A minibinder for an AbiU2-like HEPN protein

The surface we are covering is mostly helical, with nonpolar patches set among charged side chains and a loop at the start of the chain. It belongs to a HEPN AbiU2-like domain-containing protein from Enterobacterales, and our binder lies across it with two helices and a connecting loop, 66 residues in all.

The target, possibly one domain of the protein: MPVFSPLQARWYLGSSPTAKKEIVMLKGFAHLFEKTKEHVAQVRNVKNTGFIDKAAMSCVYNRAIQLCALDAVIAQHRVEVGNRFNDLRGKSALHHKLLTKYKWPLAEIHSLTLSDVLLALHDELSLESLPAEASRILTSISREHPPVIFPDITDEEWNPEFAEKLLYNSVD

The starting binder: PAEAEKWLEKLEKELSDISEKYPDFFIHTERYSPEEQKKIRKAYNADMESYNKKMSELMKFILANQ

Structure prediction before any mutation:
């Protein structure tokens, strides 16, 4: 319990300079990357201790970059359109982003796989198009790894609750 | 209201300061020994617990004055 983040506090106070929201919202991004990388490694059965397969670990890093880019796009949207009545928690921000971008029926949006989501948002997921802190961090990481990826994308690789806790500073 | 705004600004700065302490660690965790990782995570968790408690107190104040 706290139920609220700094973003929500600003909505209740009626004072919301965009630059301050953006700064506060993305301050946990490096920690989000670490959690995302650990989760992908676990899902993909890639060891991060002992004898490390460098190619497999690069696949883990590159997937984590993709997923954190997705989280940054979602976070930007949530900050821009959320309000005190609906702060667009969890997947609600993603679904609203797709709804406003494509006008698809909501039932269709709810049925999208992670692979579908990444494809649908491809034009917004380039690292240079992300918010400045996310762009800086992910670009730096991407330069350290060859561009190898796992050939498939599975829904289990992405846990949107990581962003909820780490970017919005919500505490369960 | 103006008091709550100043309080929130202090907490936002505190969160920003915490966030600036640890990014190299989180990006490159495998470069740290298990003992170093445990120490750093303990320090981070303590900083975040302190921040979250203060944020909870501020939100109680804001809601009580709605």
């Amino acid at each position: 319990m706290p139920v609220f983040s700094p973003l929500q506090a600003r909505w209740y106070l009626g004072s919301s300079p965009t630059a301050k929201k953006e700064i506060v919202m993305l301050k946990g991004f490096a920690h989000l990357f670490e959690k995302t990388k650990e989760h992908v490694a676990q899902v993909r059965n890639v060891k991060n201790t002992g004898f490390i397969d460098k190619a497999a670990m690069s696949c883990v890093y590159n997937r984590a970059i993709q997923l954190c880019a997705l989280d940054a796009v979602i976070a930007q949207h949530r900050v821009e359109v959320g309000n005190r009545f609906n702060d667009l928690r969890g997947k609600s921000a993603l679904h609203h982003k797709l709804l406003t971008k494509y006008k698809w029926p909501l039932a269709e949006i709810h049925s999208l796989t992670l692979s579908d989501v990444l494809l649908a948002l491809h034009d917004e997921l380039s690292l240079e198009s992300l918010p400045a802190e996310a762009s800086r961090i992910l670009t730096s990481i991407s330069r350290e790894h060859p561009p190898v990826i796992f050939p498939d994308i599975t829904d289990e690789e992405w846990n949107p609750e990581f962003a909820e806790k780490l970017l919005y500073n919500s505490v369960d | 209201p103006a008091e709550a705004e100043k309080w929130l600004e202090k907490l936002e700065k505190e969160l920003s300061d915490i966030s600036e302490k640890y990014p190299d660690f989180f990006i490159h965790t495998e470069r740290y020994s298990p003992e170093e990782q445990k120490k750093i995570r303990k320090a981070y968790n303590a900083d975040m617990e302190s921040y979250n408690k203060k944020m909870s107190e501020l939100m109680k104040f804001i809601l009580a004055n709605q």

Every structure here is computed, and each effect on binding comes from calculation rather than experiment. Mutations are always in the binder, and each mutant is built on the best design so far, the incumbent.

Mutant 1. We begin with L8K, S19Y and Y44S. L8 packs against target P6, A9 and R10, while S19 hydrogen-bonds to the target's K27 backbone and Y44 to its H31. This is likely a far poorer binder than the incumbent. No reliable pose emerges, so blame is hard to assign, though lysine beside target R10 could be costly.

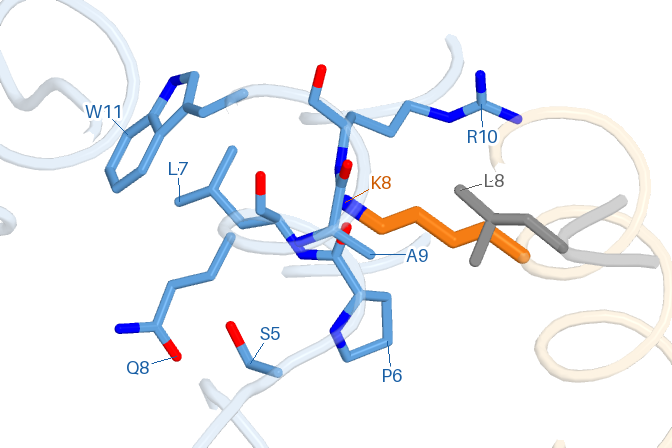
L8K laid onto the earlier pose near target P6, A9 and R10, with the old side chain gray, the new one orange and target residues blue. These views use one predicted model apiece and draw its polar contacts as dashes; a bond that most other predictions lack is treated as absent in the text.

Mutant 2. Now take Y44K alone, replacing the ring that rests on and hydrogen-bonds to target H31. It is a predicted loss for binding. The pose is again uncertain; perhaps a flexible, charged chain cannot stand in for tyrosine's packing.

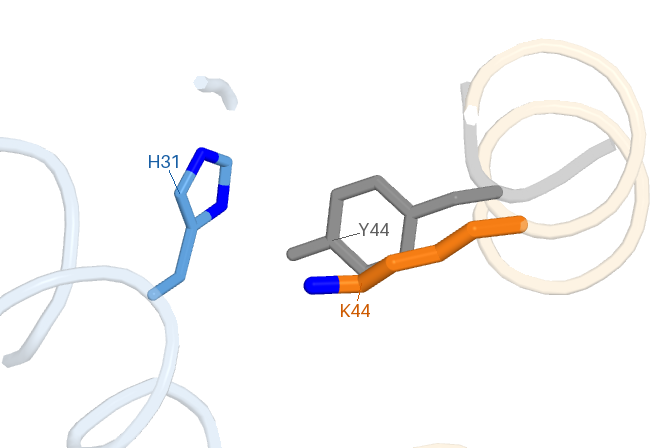
Y44K beside target H31.

Mutant 3. Next come P1N, E30K and D47T. Only E30 has steady target contacts, a salt bridge to K37 and a hydrogen bond to Y61. In the model, the set seems strongly unfavorable to binding. We get no trustworthy pose, but a positive charge facing target K37 is a plausible culprit.

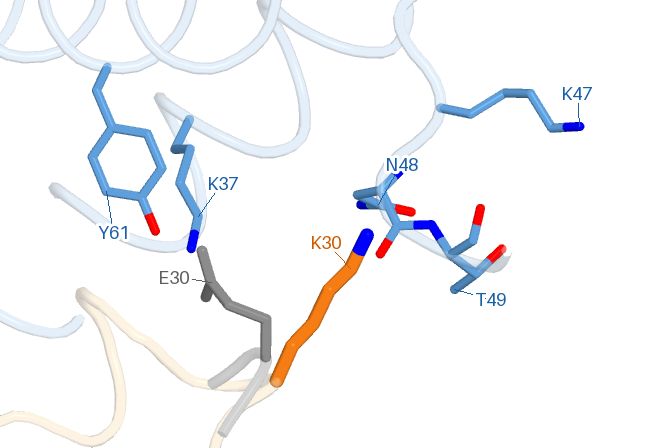
E30K laid onto the earlier pose near target K37, N48 and Y61.

Mutant 4. P23I replaces a first-helix proline that only grazes target A30. The computed verdict is a gain, and this becomes the incumbent. Isoleucine packs against A30, while binder E20 gains a salt bridge to target R136, despite nearing the like-charged E133. Better nonpolar packing and a more regular helix may both help.

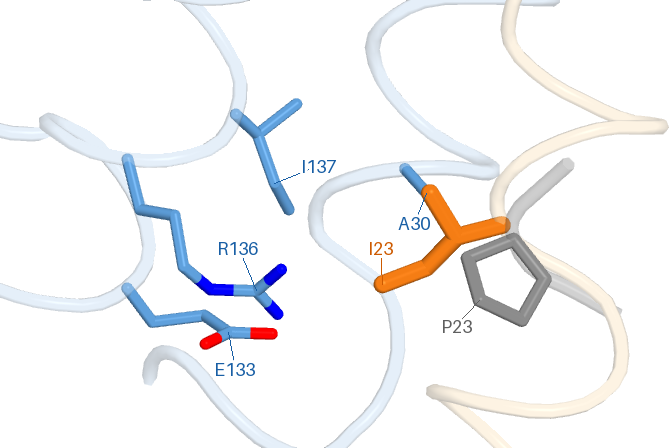
P23I among target A30, E133, R136 and I137.

Mutant 5. I23Q changes that residue on target A30, and R41K alters an arginine bridging target E34 and E38. This is likely a poorer binder than the incumbent. Glutamine adds contacts with target I137 and R136, but lysine keeps only the E34 bridge. Either the lost bridge or polarity against a nonpolar patch could be responsible.

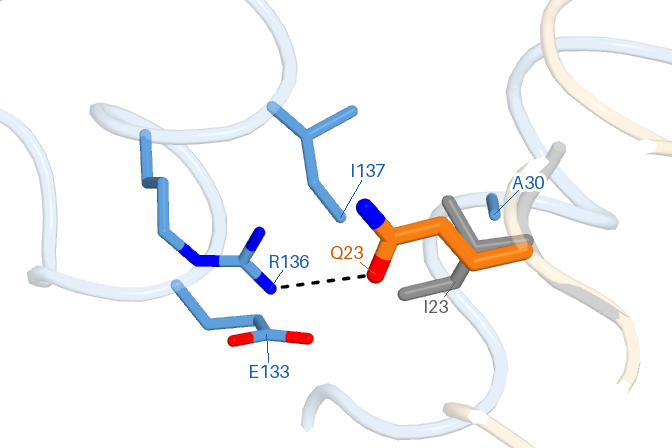
I23Q near target A30, R136 and I137.

Mutant 6. Consider A2E with E30W. A2 has no steady partner; E30 bonds to target K37 and Y61. The pair is a predicted gain for binding, and we carry both forward. E2 stays clear of the target, while tryptophan spreads over its K37, E38, A41, N48, M57 and Y61. The binder's F26 backbone also hydrogen-bonds to K37. Broad packing may outweigh the surrendered salt bridge.

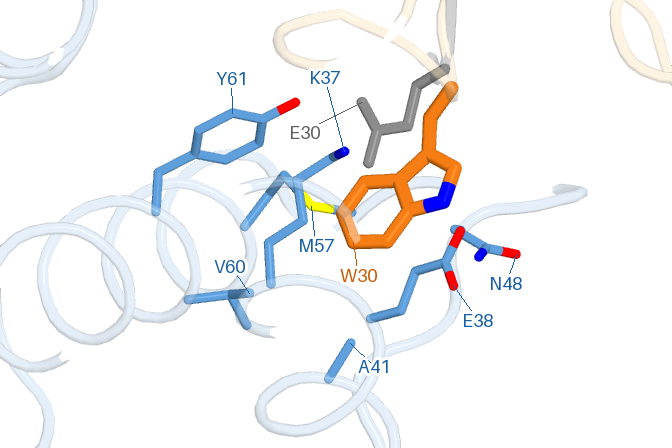
E30W among target K37, E38, A41, N48, M57 and Y61.

Mutant 7. W30E takes the ring out of that site while keeping E2. It seems unfavorable to modelled binding. Glutamate recovers its bonds to target K37 and Y61, but the broad packing and the binder's F26 backbone bond disappear. Because this mutation stands alone, we can credit tryptophan with a contribution of its own.

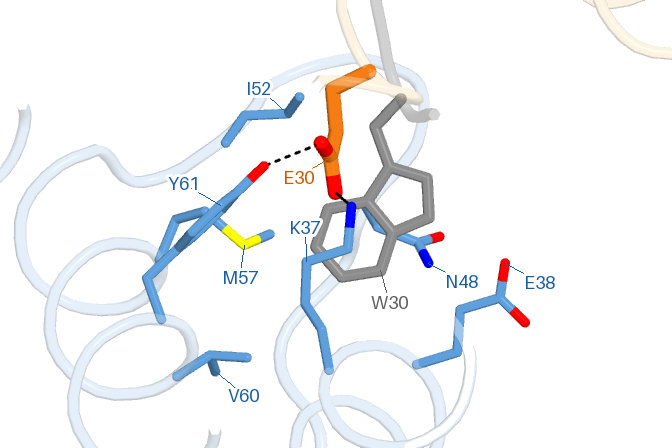
W30E near target K37, M57 and Y61.

Mutant 8. Here we have E12H, R41A and Y44H. E12 forms a salt bridge with target R10, R41 bridges target E34 and E38, and Y44 now just brushes target H31. The computed verdict is a large loss. H12 moves toward target E22, I23 and L26, A41 reaches nothing, and H44 remains marginal. Losing charge pairs on both helices probably matters.

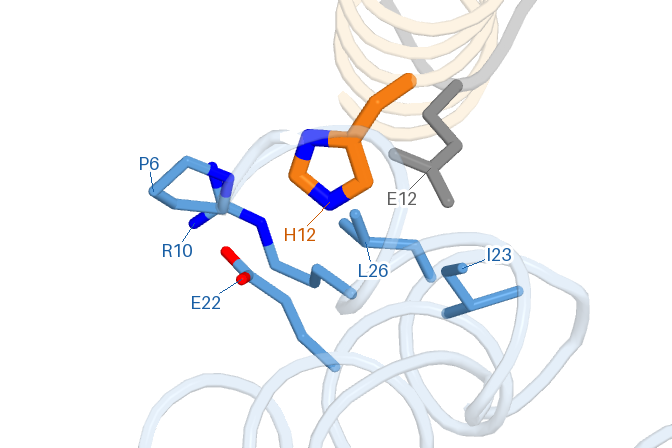
H12, from E12H, with target R10, E22, I23 and L26.

Mutant 9. R41N replaces the arginine on target E34 and E38, and Y51D a tyrosine skimming target P6. This is likely a poorer binder than the incumbent. Neither new residue holds a steady contact. Both may be too short, and asparagine lacks the charge to pair with the glutamates.

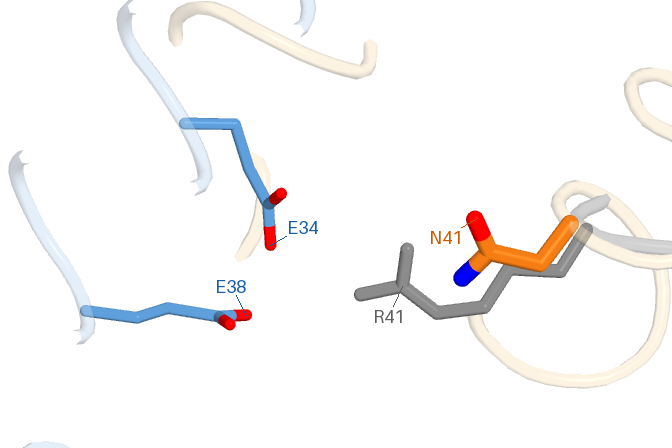
R41N facing target E34 and E38.

Mutant 10. Now for L8M, S16P and E20S. L8 sits on target P6, A9 and R10, S16 on L26, and E20 between R136 and E133. Together they are predicted to be binding-neutral, so the incumbent stays. Methionine keeps leucine's partners and adds target L13, proline still meets L26, and serine loses contact. Dropping an attraction along with a repulsion may cost little.

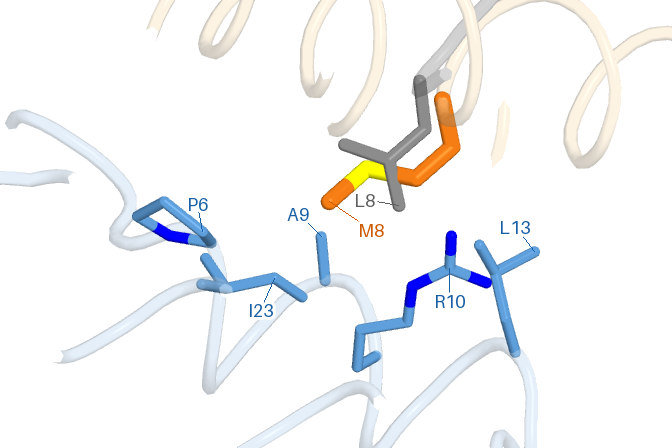
L8M against target P6, A9, R10 and L13.

Mutant 11. We combine E20T, I23L and F26E. E20 pairs with target R136, I23 lightly touches the patch around target I137, and F26 packs on target A30, H31 and E34. The combination seems strongly unfavorable to predicted binding. Without a dependable pose, we can only suspect the exchange of a ring for a negative charge beside E34.

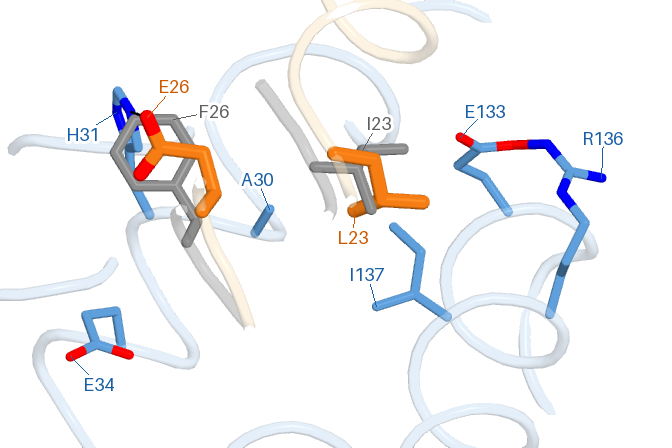
F26E and I23L near target A30, H31, E34 and I137.

Mutant 12. Take S19F, F26W and T29N. S19 grazes target L26, F26 covers target A30, H31 and E34, and T29 hydrogen-bonds to target K37. The computed verdict is a large loss. F19 reaches target K27 and G28, W26 keeps the same packing partners, and N29 switches to E34. Binder W30 loses target K37, so the added bulk may displace the loop.

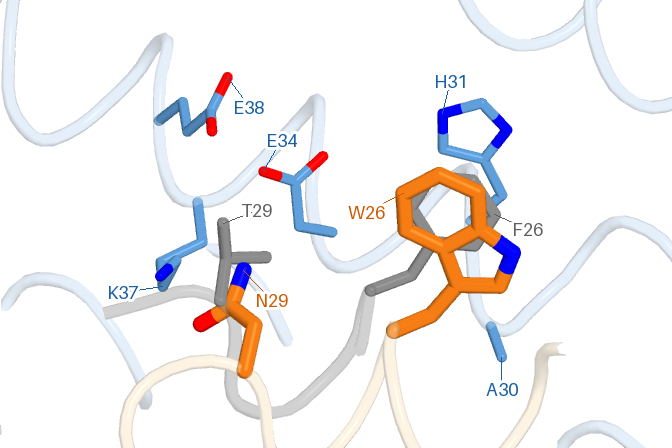
F26W and T29N near target A30, H31, E34 and K37.

Mutant 13. Next are I23A, W30E and Y51F. I23 and Y51 lightly touch target A30 and P6 respectively, while W30 fills the site by target Y61. This is likely a far poorer binder than the incumbent. F51 packs on P6, A23 barely reaches A30, and E30 trades broad packing for polar bonds. Losing tryptophan probably explains part of the drop, as it hurts on its own.

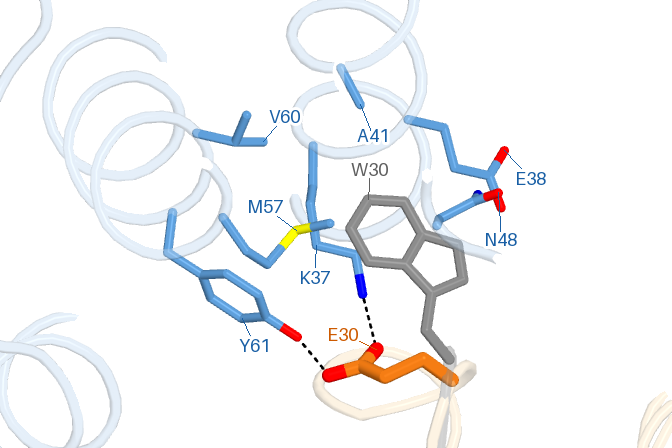
W30E among target K37, A41, M57 and Y61.

Mutant 14. A4L, E5P and E20R all lie in the first helix. A4 brushes target L13, and E5 and E20 pair with target R10 and R136. The set is a large predicted loss for binding. L4 packs on L13, but both salt bridges vanish. Proline may also distort the helix, and R136 may repel the new arginine.

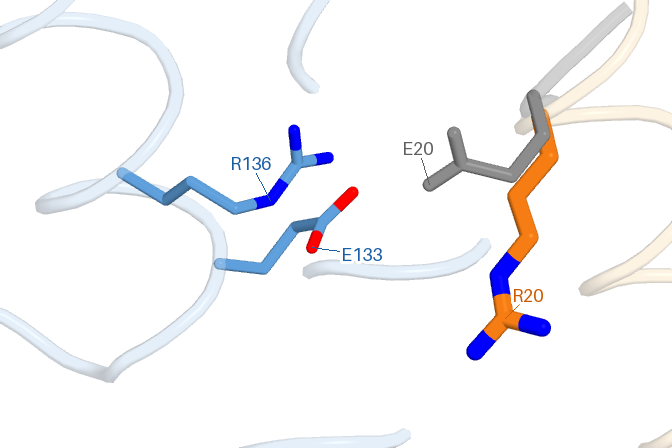
E20R near target E133 and R136.

Mutant 15. Now E2A, I23A and Y51H. E2 has no steady contact, I23 skims the target's A30 and I137 patch, and Y51 skims its P6. These seem unfavorable to computed binding. The replacements make faint contact at most, and binder E20 loses target R136. Isoleucine may help position this stretch, though we cannot separate the mutations.

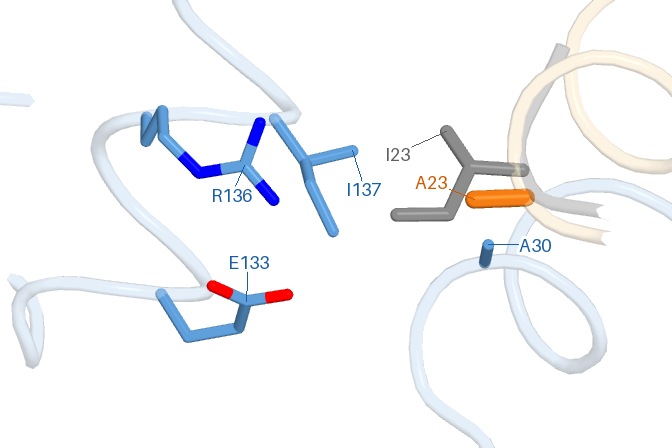
I23A near target A30, R136 and I137.

Mutant 16. F26L and M59V change residues packed on target A30, H31 and E34, and on target F4, A9 and Y12, respectively. The computed verdict is a large loss. The model cannot settle on a pose; smaller side chains may leave both patches underfilled.

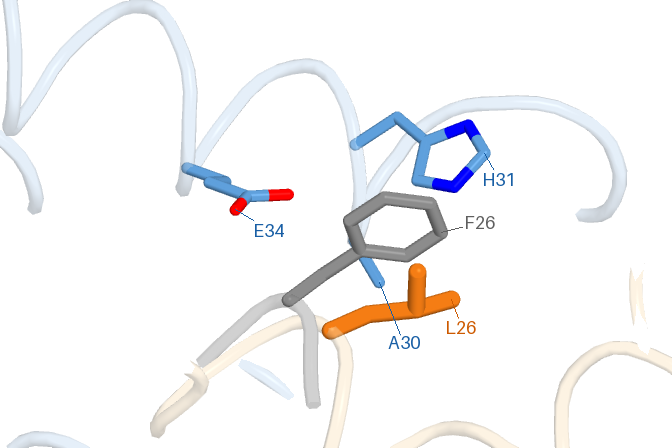
F26L by target A30, H31 and E34.

Mutant 17. This time F26L comes with I23M, changing the ring on target H31 and its neighbor near target I137. This is likely a far poorer binder than the incumbent. Leucine keeps the ring's packing partners and methionine packs on target A30 and I137, yet binder W30 loses target K37 and E38. Phenylalanine's shape may help seat the nearby loop.

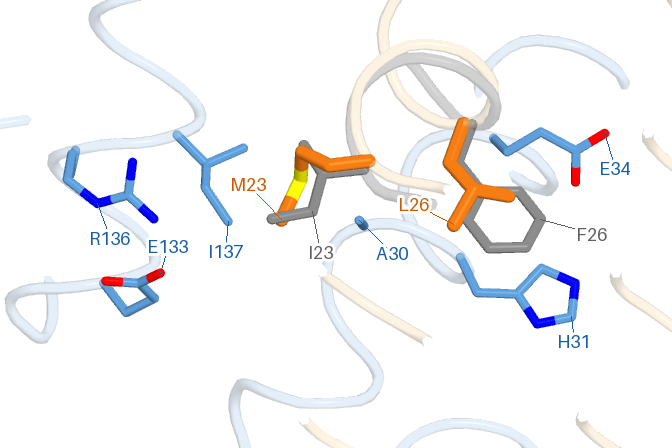
F26L and I23M near target A30, H31, E34 and I137.

Mutant 18. We try P1N, D17E and Y51F. P1 and D17 have no steady partners, and Y51 barely meets target P6. The set is a predicted gain for binding and becomes the incumbent. N1 and E17 remain out of contact, while F51 packs on P6 and binder M55 on target S5 and P6. Removing the hydroxyl plausibly suits proline's nonpolar ring, although Y51F is not isolated.

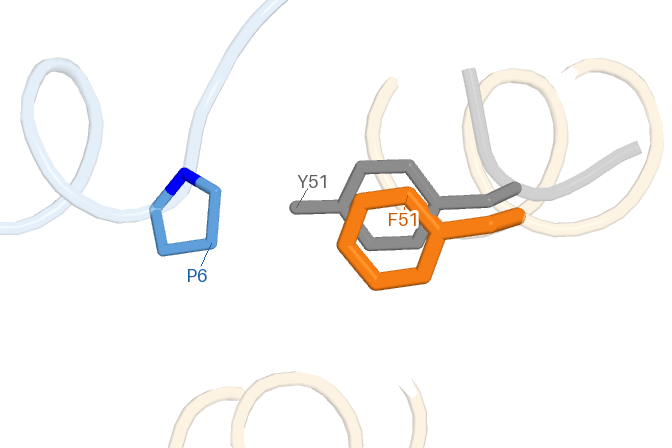
Y51F beside target P6.

Mutant 19. S16F replaces a serine grazing target L26, and I23W an isoleucine now packed on target I137. The pair seems unfavorable to predicted binding. F16 packs on L26, but W23 meets target S140 instead of I137. Tryptophan may be too large for isoleucine's place.

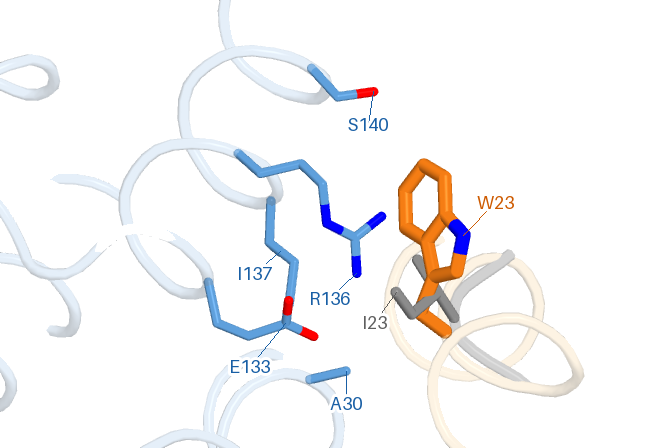
I23W near target I137 and S140.

So the best design is mutant 18, carrying P1N, A2E, D17E, P23I, E30W and Y51F. It has a confidently modelled interface and is predicted to bind far better than the start.

Its sequence: NEEAEKWLEKLEKELSEISEKYIDFFIHTWRYSPEEQKKIRKAYNADMESFNKKMSELMKFILANQ

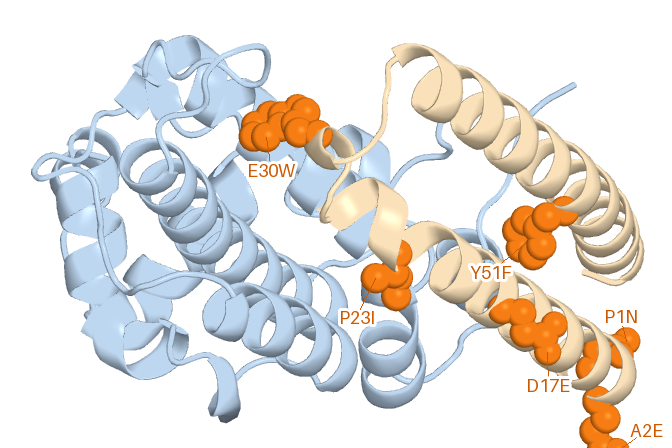
The final complex, with the target pale blue, the binder pale orange and side chains differing from the start as orange spheres.

What does this target want? The predictions most clearly favor tryptophan at binder position 30, against target K37, M57 and Y61, and isoleucine at 23, by target I137. They also favor keeping phenylalanine at 26, on target A30, H31 and E34, although its replacements always come with other mutations. Nonpolar binder residues L8, F51, M55, M59, I62 and L63 cover the target's stretch from F4 to L13. Around this packing, the favored design pairs opposite charges: binder E12 with target R10, R41 with E34, and R31 with E144. The salt bridge from binder E20 appears more dispensable.

The predictions argue against charge at binder position 30, lysine at 44, and combinations that shrink 23 or 26, put tryptophan at either, or replace R41. Above all, they favor side chains that fit without unseating their neighbors, since several mutants gain contacts and still lose ground.